A glutamate on one helix of a bacterial HigA family antidote protein stands right beside a run of greasy side chains, so a binder at this site meets charge and oil together. Here an antibody Fv is altered step by step against it. Every structure and every effect on binding is a computer prediction, not a measurement.

Target sequence: MPNNSMRPIHAGEILREEFLKPLGLSVATLAEFLGIVPDHVHDIISGRCGIIADTALRLAQYFGNSPRFWLELQNTYERQLTKTAHFK

Starting Fv: VH: QVHLQQSGAELLRPGTSVKMSCKASGYYIIYLNLGWTKQRPGHGLEWIGDIYASENKINYNEKFKGKATLTADKSSSTAYMQFSSLTSEDSAIYYCARLLLFMLVGVILIYWGQGTSVTVSS VL: DIILTQDELSNPVTSGESVSISCRSSKSVPKHKGNYILNWFLQRPGQSPQLLIYLGSKRASGVSDRFSGSGSGTDFTLEISRVKAEDVGVYYCQQSSPNGVTFGGGTKLEIK

Predicted structure:
Amino acid sequence: MPNNSMRPIHAGEILREEFLKPLGLSVATLAEFLGIVPDHVHDIISGRCGIIADTALRLAQYFGNSPRFWLELQNTYERQLTKTAHFK
Amino acid sequence: QVHLQQSGAELLRPGTSVKMSCKASGYYIIYLNLGWTKQRPGHGLEWIGDIYASENKINYNEKFKGKATLTADKSSSTAYMQFSSLTSEDSAIYYCARLLLFMLVGVILIYWGQGTSVTVSS
Amino acid sequence: DIILTQDELSNPVTSGESVSISCRSSKSVPKHKGNYILNWFLQRPGQSPQLLIYLGSKRASGVSDRFSGSGSGTDFTLEISRVKAEDVGVYYCQQSSPNGVTFGGGTKLEIK
């Protein structure tokens, strides 16, 4: 059985590690594609802010995943943080 | 680093079926967003189709409709391709490759499994 | 279907030389936000293909700056500077469009 104690993973970490890093795609280039400022992309991939609906829509136009995919990644992360706090 | 581990070589008779697997070493559904290709000796690479498991979408090259069936099992982190009605033309190396889309149509195959060799003898 | 044609190299290449590999498309390759959907792969002997260049000119992670992609419309080029022994293999171009995904026939690079 898989270990259920895996740490919560922010959607921005998935964006960084599974999309940007394998392609060698820079923050600046992604920000240009999305039409948002580079600081916002930095905040997302560092985990300082979440992926909200507007950003999910823009990402969906580039990576072929629905906005729901990105929002569900973010929601799963937030639920896991709440679940951890609930048990404390 | 996520890896794609494909099933071992197959030796099969004409008219039979084969089901080959592609296992991702990680658990996120995006690791099952895959393109499948065929490589016959001396013929280069040929596109079979893709499974975009995160969106429950499957697309086939028209040439392989009815021949190939793509599936994925999220719980085992494994995708499958089944070929039916095998002929000698199906003898090839088959690859799965992690697929990223650009602007919904731009297929980018960022890393590939090691391949499954299929030999159809007659 | 979009047919991609790759020419053979006429001679093995001397180590340290530069080489150009061409890919010609039967129709204009799709362009989205300034990027042609045209990718390049290297398949070394006995290995799986490796992504080198995506979206016409962008190098994939870990790919040497000796590799560069260029071109537009129907004509695309992969340039390899200071060719090394590890560059031996077959180079494939690949496009995707609403009509489907196709690969070029491959260009074999050999070193004499």

H: and L: mark the antibody's heavy and light chains, numbered sequentially along each, and residues without a prefix belong to the target. Each step mutates the template, meaning the best design so far.

Problem: H:Arg98 in CDR-H3 forms a salt bridge with that glutamate, Glu18, and hydrogen-bonds to its backbone, while H:Ile108 rests on Leu23. What do H:R98G and H:I108W do?

Solution: The modelled interface deteriorates sharply, and no reliable pose emerges. Glycine cannot pair with a charge, and tryptophan may be too bulky beside Leu23, but either mutation could be responsible.

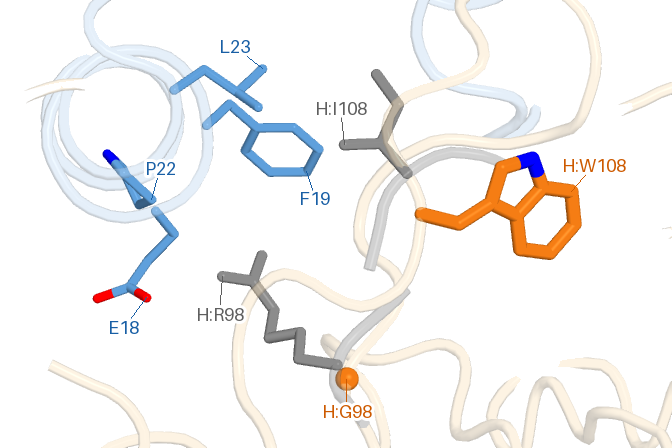
H:R98G and H:I108W laid onto the template's pose near Glu18, Phe19, Pro22 and Leu23, with old side chains gray, new ones orange and target residues blue. Dashes in these pictures mark polar contacts in a single prediction; a bond that most other predictions lack is treated as absent in the text.

Problem: H:Ile110 only grazes Pro22 and Leu23. How does H:I110V fare?

Solution: The modelled interaction is about as strong as before, so the template stays. Valine settles against both residues, while H:Tyr52 loses its packing on Gly64. Either branched side chain seems to suit this spot.

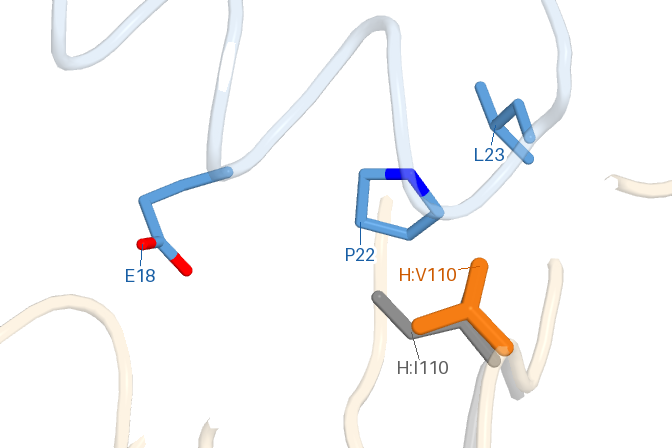
H:I110V with Glu18, Pro22 and Leu23.

Problem: L:Asn35 in CDR-L1 lies against Phe33, and L:Ala60 in CDR-L2 brushes Leu23. What comes of L:N35M with L:A60I?

Solution: The modelled interface holds level, and neither mutation is kept. Methionine stays on Phe33, isoleucine packs against Leu23, and L:Ser61 gains a backbone hydrogen bond with Pro22. Extra hydrophobic bulk here appears tolerated but unrewarded.

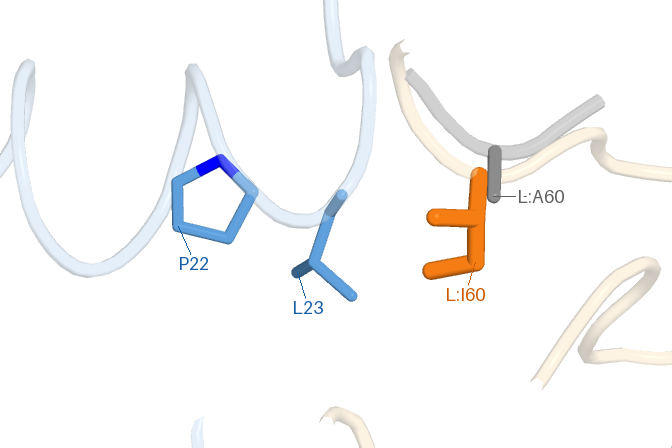
L:A60I with Pro22 and Leu23.

Problem: In CDR-H3, H:Phe102 leans on Tyr62 and H:Leu104 on Gly64. What happens with H:F102L and H:L104G?

Solution: The modelled interaction gets stronger, and this becomes the template. H:Leu102 packs on Leu23 and Phe63, while H:Gly104 only skims Gln61, Tyr62 and Gly64. H:Tyr52 gives up its contacts with Phe63 and Gly64. Leucine may fit the hydrophobic patch better than a flat ring, or glycine may let the loop settle; the pair cannot tell us which.

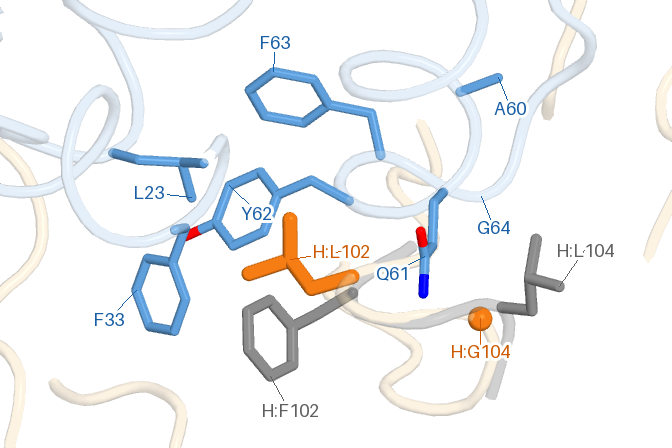
H:F102L and H:L104G with Leu23, Phe33, Gln61, Tyr62, Phe63 and Gly64.

Problem: H:Leu100 sits against Phe19 and Leu23. What does its isomer do in H:L100I?

Solution: The modelled interface improves, and the mutation joins the template. Isoleucine keeps both partners and reaches Phe63 too, although H:Leu102 lets go of Leu23 and H:Tyr111 of Pro22. With size and greasiness unchanged, shape is the likely reason: branching nearer the backbone seems to fit this cluster better.

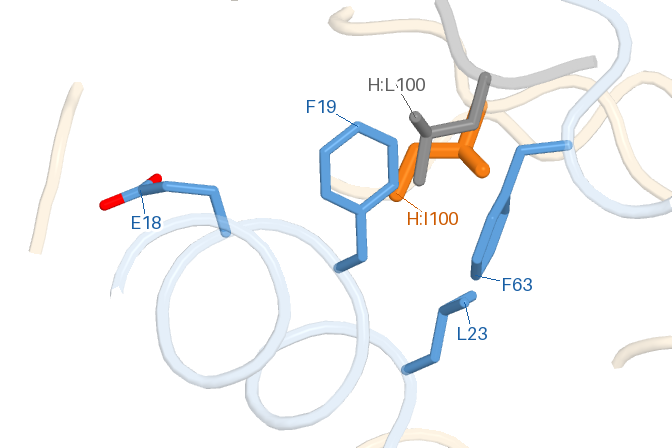
H:L100I with Glu18, Phe19, Leu23 and Phe63.

Problem: H:Leu32 has no lasting target contact, while H:Met103 packs on Tyr62 and shares a backbone hydrogen bond with it. How do H:L32F and H:M103L play out?

Solution: The modelled interaction gets much weaker, and the pair is dropped. H:Leu103 preserves the Tyr62 contacts and H:Phe32 stays off the target, yet the pose shifts. H:Tyr28 leaves Ile14, H:Ile30 leaves Glu18 and Phe19, and H:Tyr27 moves onto Ile9, Glu13 and Ile14. The larger ring might disturb CDR-H1 from within, but the mutated residues' own contacts do not explain the loss.

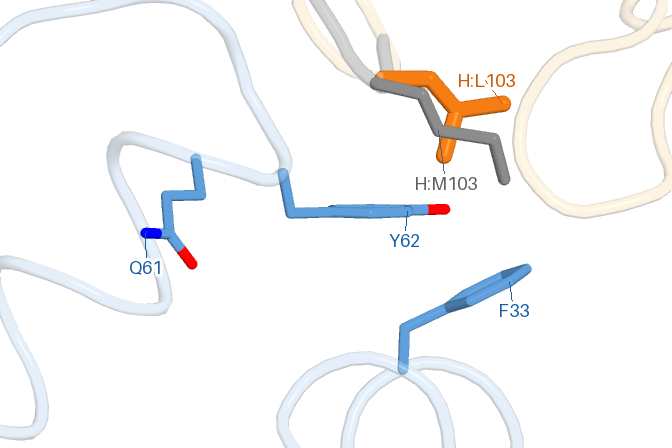
H:M103L with Phe33, Gln61 and Tyr62.

Problem: H:Tyr28 in CDR-H1 packs on Ile14, and H:Ser54 in CDR-H2 is just within reach of Phe69. What follows from H:Y28N and H:S54P?

Solution: The template stands, as the modelled interface deteriorates badly. Neither new residue holds on to the target, and H:Ile30 comes away from Glu18, Phe19 and Phe69, despite new contacts such as H:Tyr31 on Leu73. Asparagine offers little hydrophobic surface and proline constrains the backbone, so both could contribute.

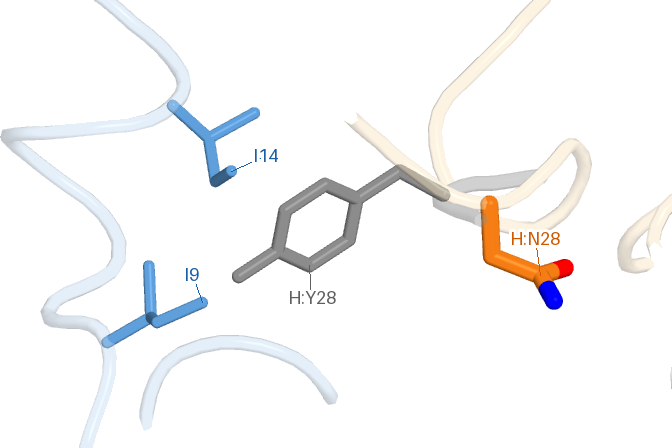
H:Y28N with Ile9 and Ile14.

Problem: H:Leu101 lies on Gly64, and H:Leu102 now contacts Tyr62 and Phe63. What about H:L101M plus H:L102M?

Solution: There is no real change in the modelled interaction, and the leucines remain. H:Met101 stays on Gly64, while H:Met102 keeps Tyr62 and trades Phe63 for Leu23. One flexible hydrophobic side chain can apparently stand in for another here.

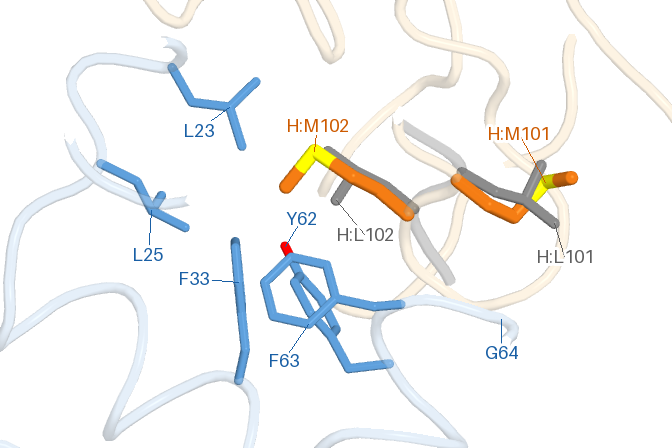
H:L101M and H:L102M with Leu23, Tyr62, Phe63 and Gly64.

Problem: L:Lys33 makes only glancing contact with the target's Phe33. What is the effect of L:K33R?

Solution: The modelled interface comes out much the same, so lysine stays. Arginine packs on Phe33 and hydrogen-bonds to its backbone. Such a bond may earn little if it merely replaces one to water.

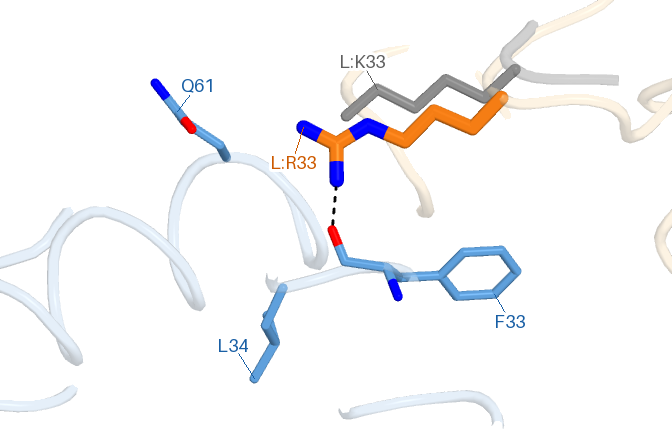
L:K33R with the target's Phe33, Leu34 and Gln61.

Problem: H:Tyr28 still rests on Ile14. What does H:Y28E do on its own?

Solution: The modelled interaction gets weaker, and the mutation is set aside. Glutamate finds no steady partner. H:Tyr27 and H:Arg98 gain packing on Glu18, but H:Tyr31 loses its hold there and H:Glu55 slips off Asn65. Besides giving up Ile14, this mutation may put an unwelcome negative charge near a helix carrying Glu13, Glu17 and Glu18.

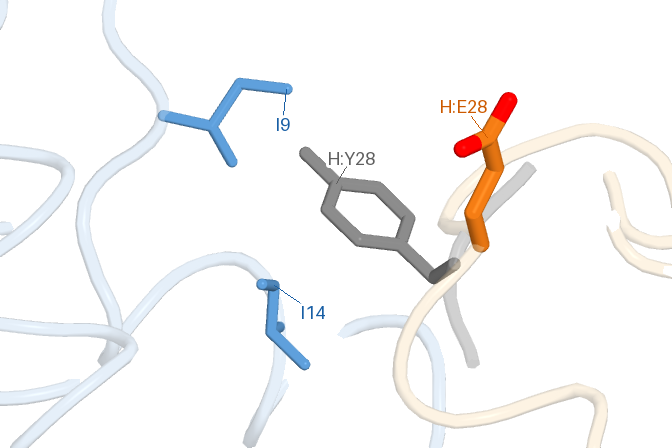
H:Y28E with Ile9 and Ile14.

Problem: H:Tyr27 touches Asn4, and H:Gly104 skims Gln61, Tyr62 and Gly64. Where do H:Y27Q and H:G104S lead?

Solution: The modelled interface neither improves nor deteriorates, leaving the template as it is. Glutamine drifts clear of the target, and serine hydrogen-bonds to the backbone of Gln61. Both changes may be minor, or they may cancel.

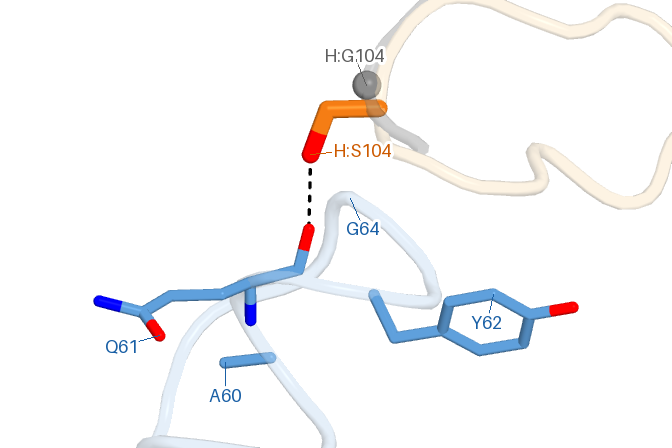
H:G104S with the target's Ala60, Gln61, Tyr62 and Gly64.

Problem: H:Leu101 packs against Gly64. How does a polar replacement, H:L101Q, compare?

Solution: The modelled interaction is essentially unchanged, and leucine is retained. Glutamine lies on Gly64 too, and H:Leu102 regains Leu23. Since Gly64 presents only backbone, its partner probably need not be hydrophobic.

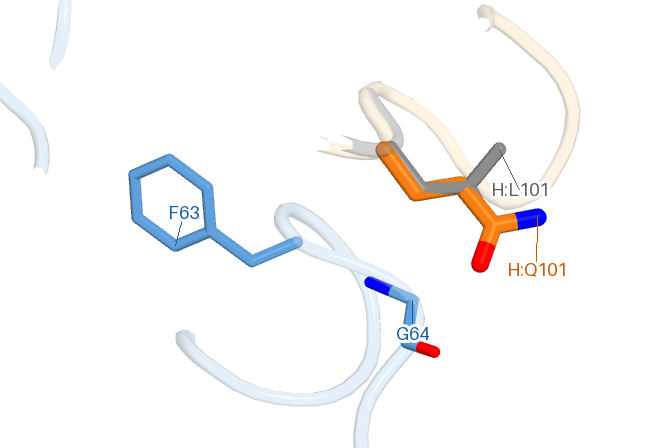
H:L101Q with Phe63 and Gly64.

Problem: H:Ile30 packs on Glu18, Phe19 and Phe69, and H:Leu101 on Gly64. What results from H:I30Q with H:L101V?

Solution: The modelled interface deteriorates, so both are discarded. H:Gln30 makes no stable contact, while H:Val101 forms a backbone hydrogen bond with Gly64. H:Tyr31 leaves Glu18 and gains Leu73, and H:Tyr27 replaces H:Tyr28 on Ile14. Given the earlier tolerance at H:101, losing isoleucine beside the phenylalanines is the likelier cause, though valine is not tested alone.

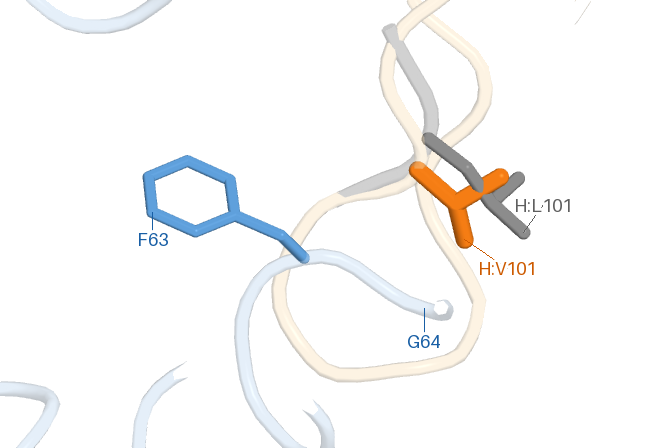
H:L101V with Phe63 and Gly64.

Problem: H:Tyr28 contacts Ile14, while L:Ser61 packs on Pro22 and hydrogen-bonds to the backbone of Lys21. What do H:Y28R and L:S61G bring?

Solution: The modelled interaction gets stronger, making this the new template. H:Arg28 only brushes Ser5 and Gln80, and L:Gly61 makes a backbone hydrogen bond with Pro22. H:Tyr27 packs on Ile9 and Ile14 and hydrogen-bonds to Glu13, while H:Ile30 releases Glu18 and Phe19 and H:Tyr31 loses its bond to Glu18.

Arginine may suit the acidic helix better than asparagine or glutamate, and glycine may let CDR-L2 sit closer, but neither is tested alone. H:Tyr27 makes the same move in the unfavorable H:L32F and H:M103L variant, so that move is not a sufficient explanation.

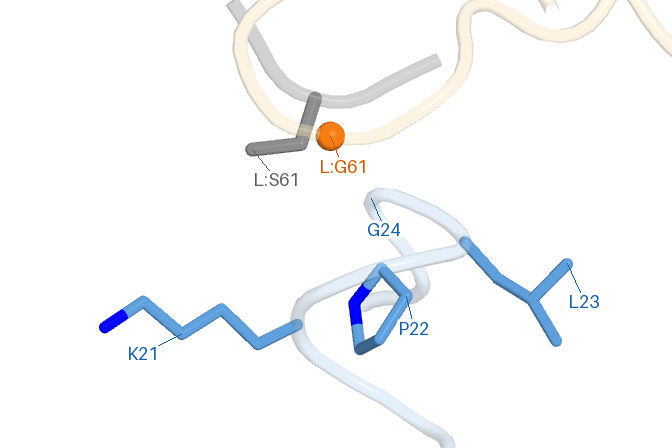
L:S61G with Lys21, Pro22, Leu23 and Gly24.

Problem: H:Ile108 now touches Leu23 only lightly, and L:Ala60 grazes Pro22, Leu23 and Gly24. What happens with H:I108F and L:A60Y?

Solution: The modelled interface deteriorates severely, leaving no trustworthy pose, and the template is kept. The two rings may overcrowd the space around Leu23. Both attempts at an aromatic H:108 end this way, though each comes with a second mutation.

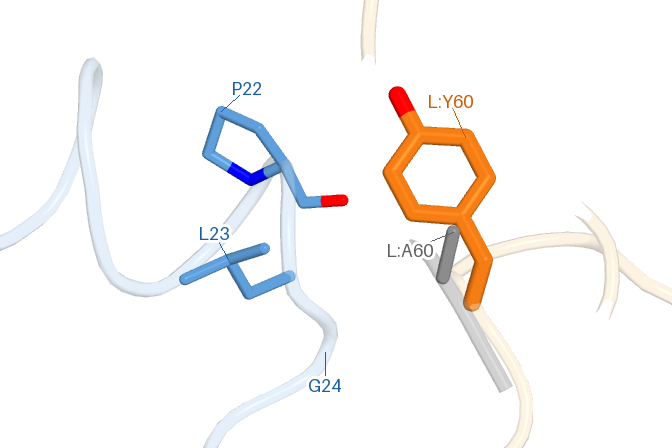
L:A60Y with Pro22, Leu23 and Gly24.

The best design overall carries H:Y28R, H:L100I, H:F102L, H:L104G and L:S61G. Its modelled interaction is far stronger than the starting one, and its interface is predicted with confidence.

Final Fv: VH: QVHLQQSGAELLRPGTSVKMSCKASGYRIIYLNLGWTKQRPGHGLEWIGDIYASENKINYNEKFKGKATLTADKSSSTAYMQFSSLTSEDSAIYYCARLILLMGVGVILIYWGQGTSVTVSS VL: DIILTQDELSNPVTSGESVSISCRSSKSVPKHKGNYILNWFLQRPGQSPQLLIYLGSKRAGGVSDRFSGSGSGTDFTLEISRVKAEDVGVYYCQQSSPNGVTFGGGTKLEIK

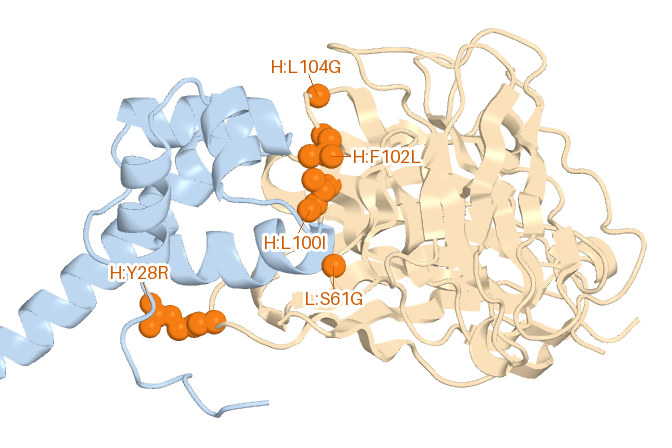
The whole final complex, with the target pale blue, the binder pale orange and side chains that differ from the start as orange spheres.

So what does this target want? The predictions favor aliphatic side chains on the patch formed by Phe19, Leu23, Tyr62 and Phe63: isoleucine over leucine at H:100, and leucine or methionine at H:102. They favor keeping H:Arg98 paired with Glu18, with tyrosines nearby, H:Tyr27 along Ile9, Glu13 and Ile14 and H:Tyr31 on Phe19 and Phe69.

Backbone hydrogen bonds complete the modelled grip. H:Leu101 and H:Met103 meet the stretch from Tyr62 to Gly64, L:Tyr54 meets Leu23, L:Gly61 meets Pro22, and H:Glu55 meets Ser66. H:101 accepts varied side chains, while the best design has glycine at H:104 and arginine at H:28.

The predictions disfavor glutamate at H:28. On the weaker evidence of paired mutations, they also argue against asparagine there, glycine at H:98, glutamine at H:30, proline at H:54, phenylalanine at H:32 with leucine at H:103, and new aromatic rings around Leu23.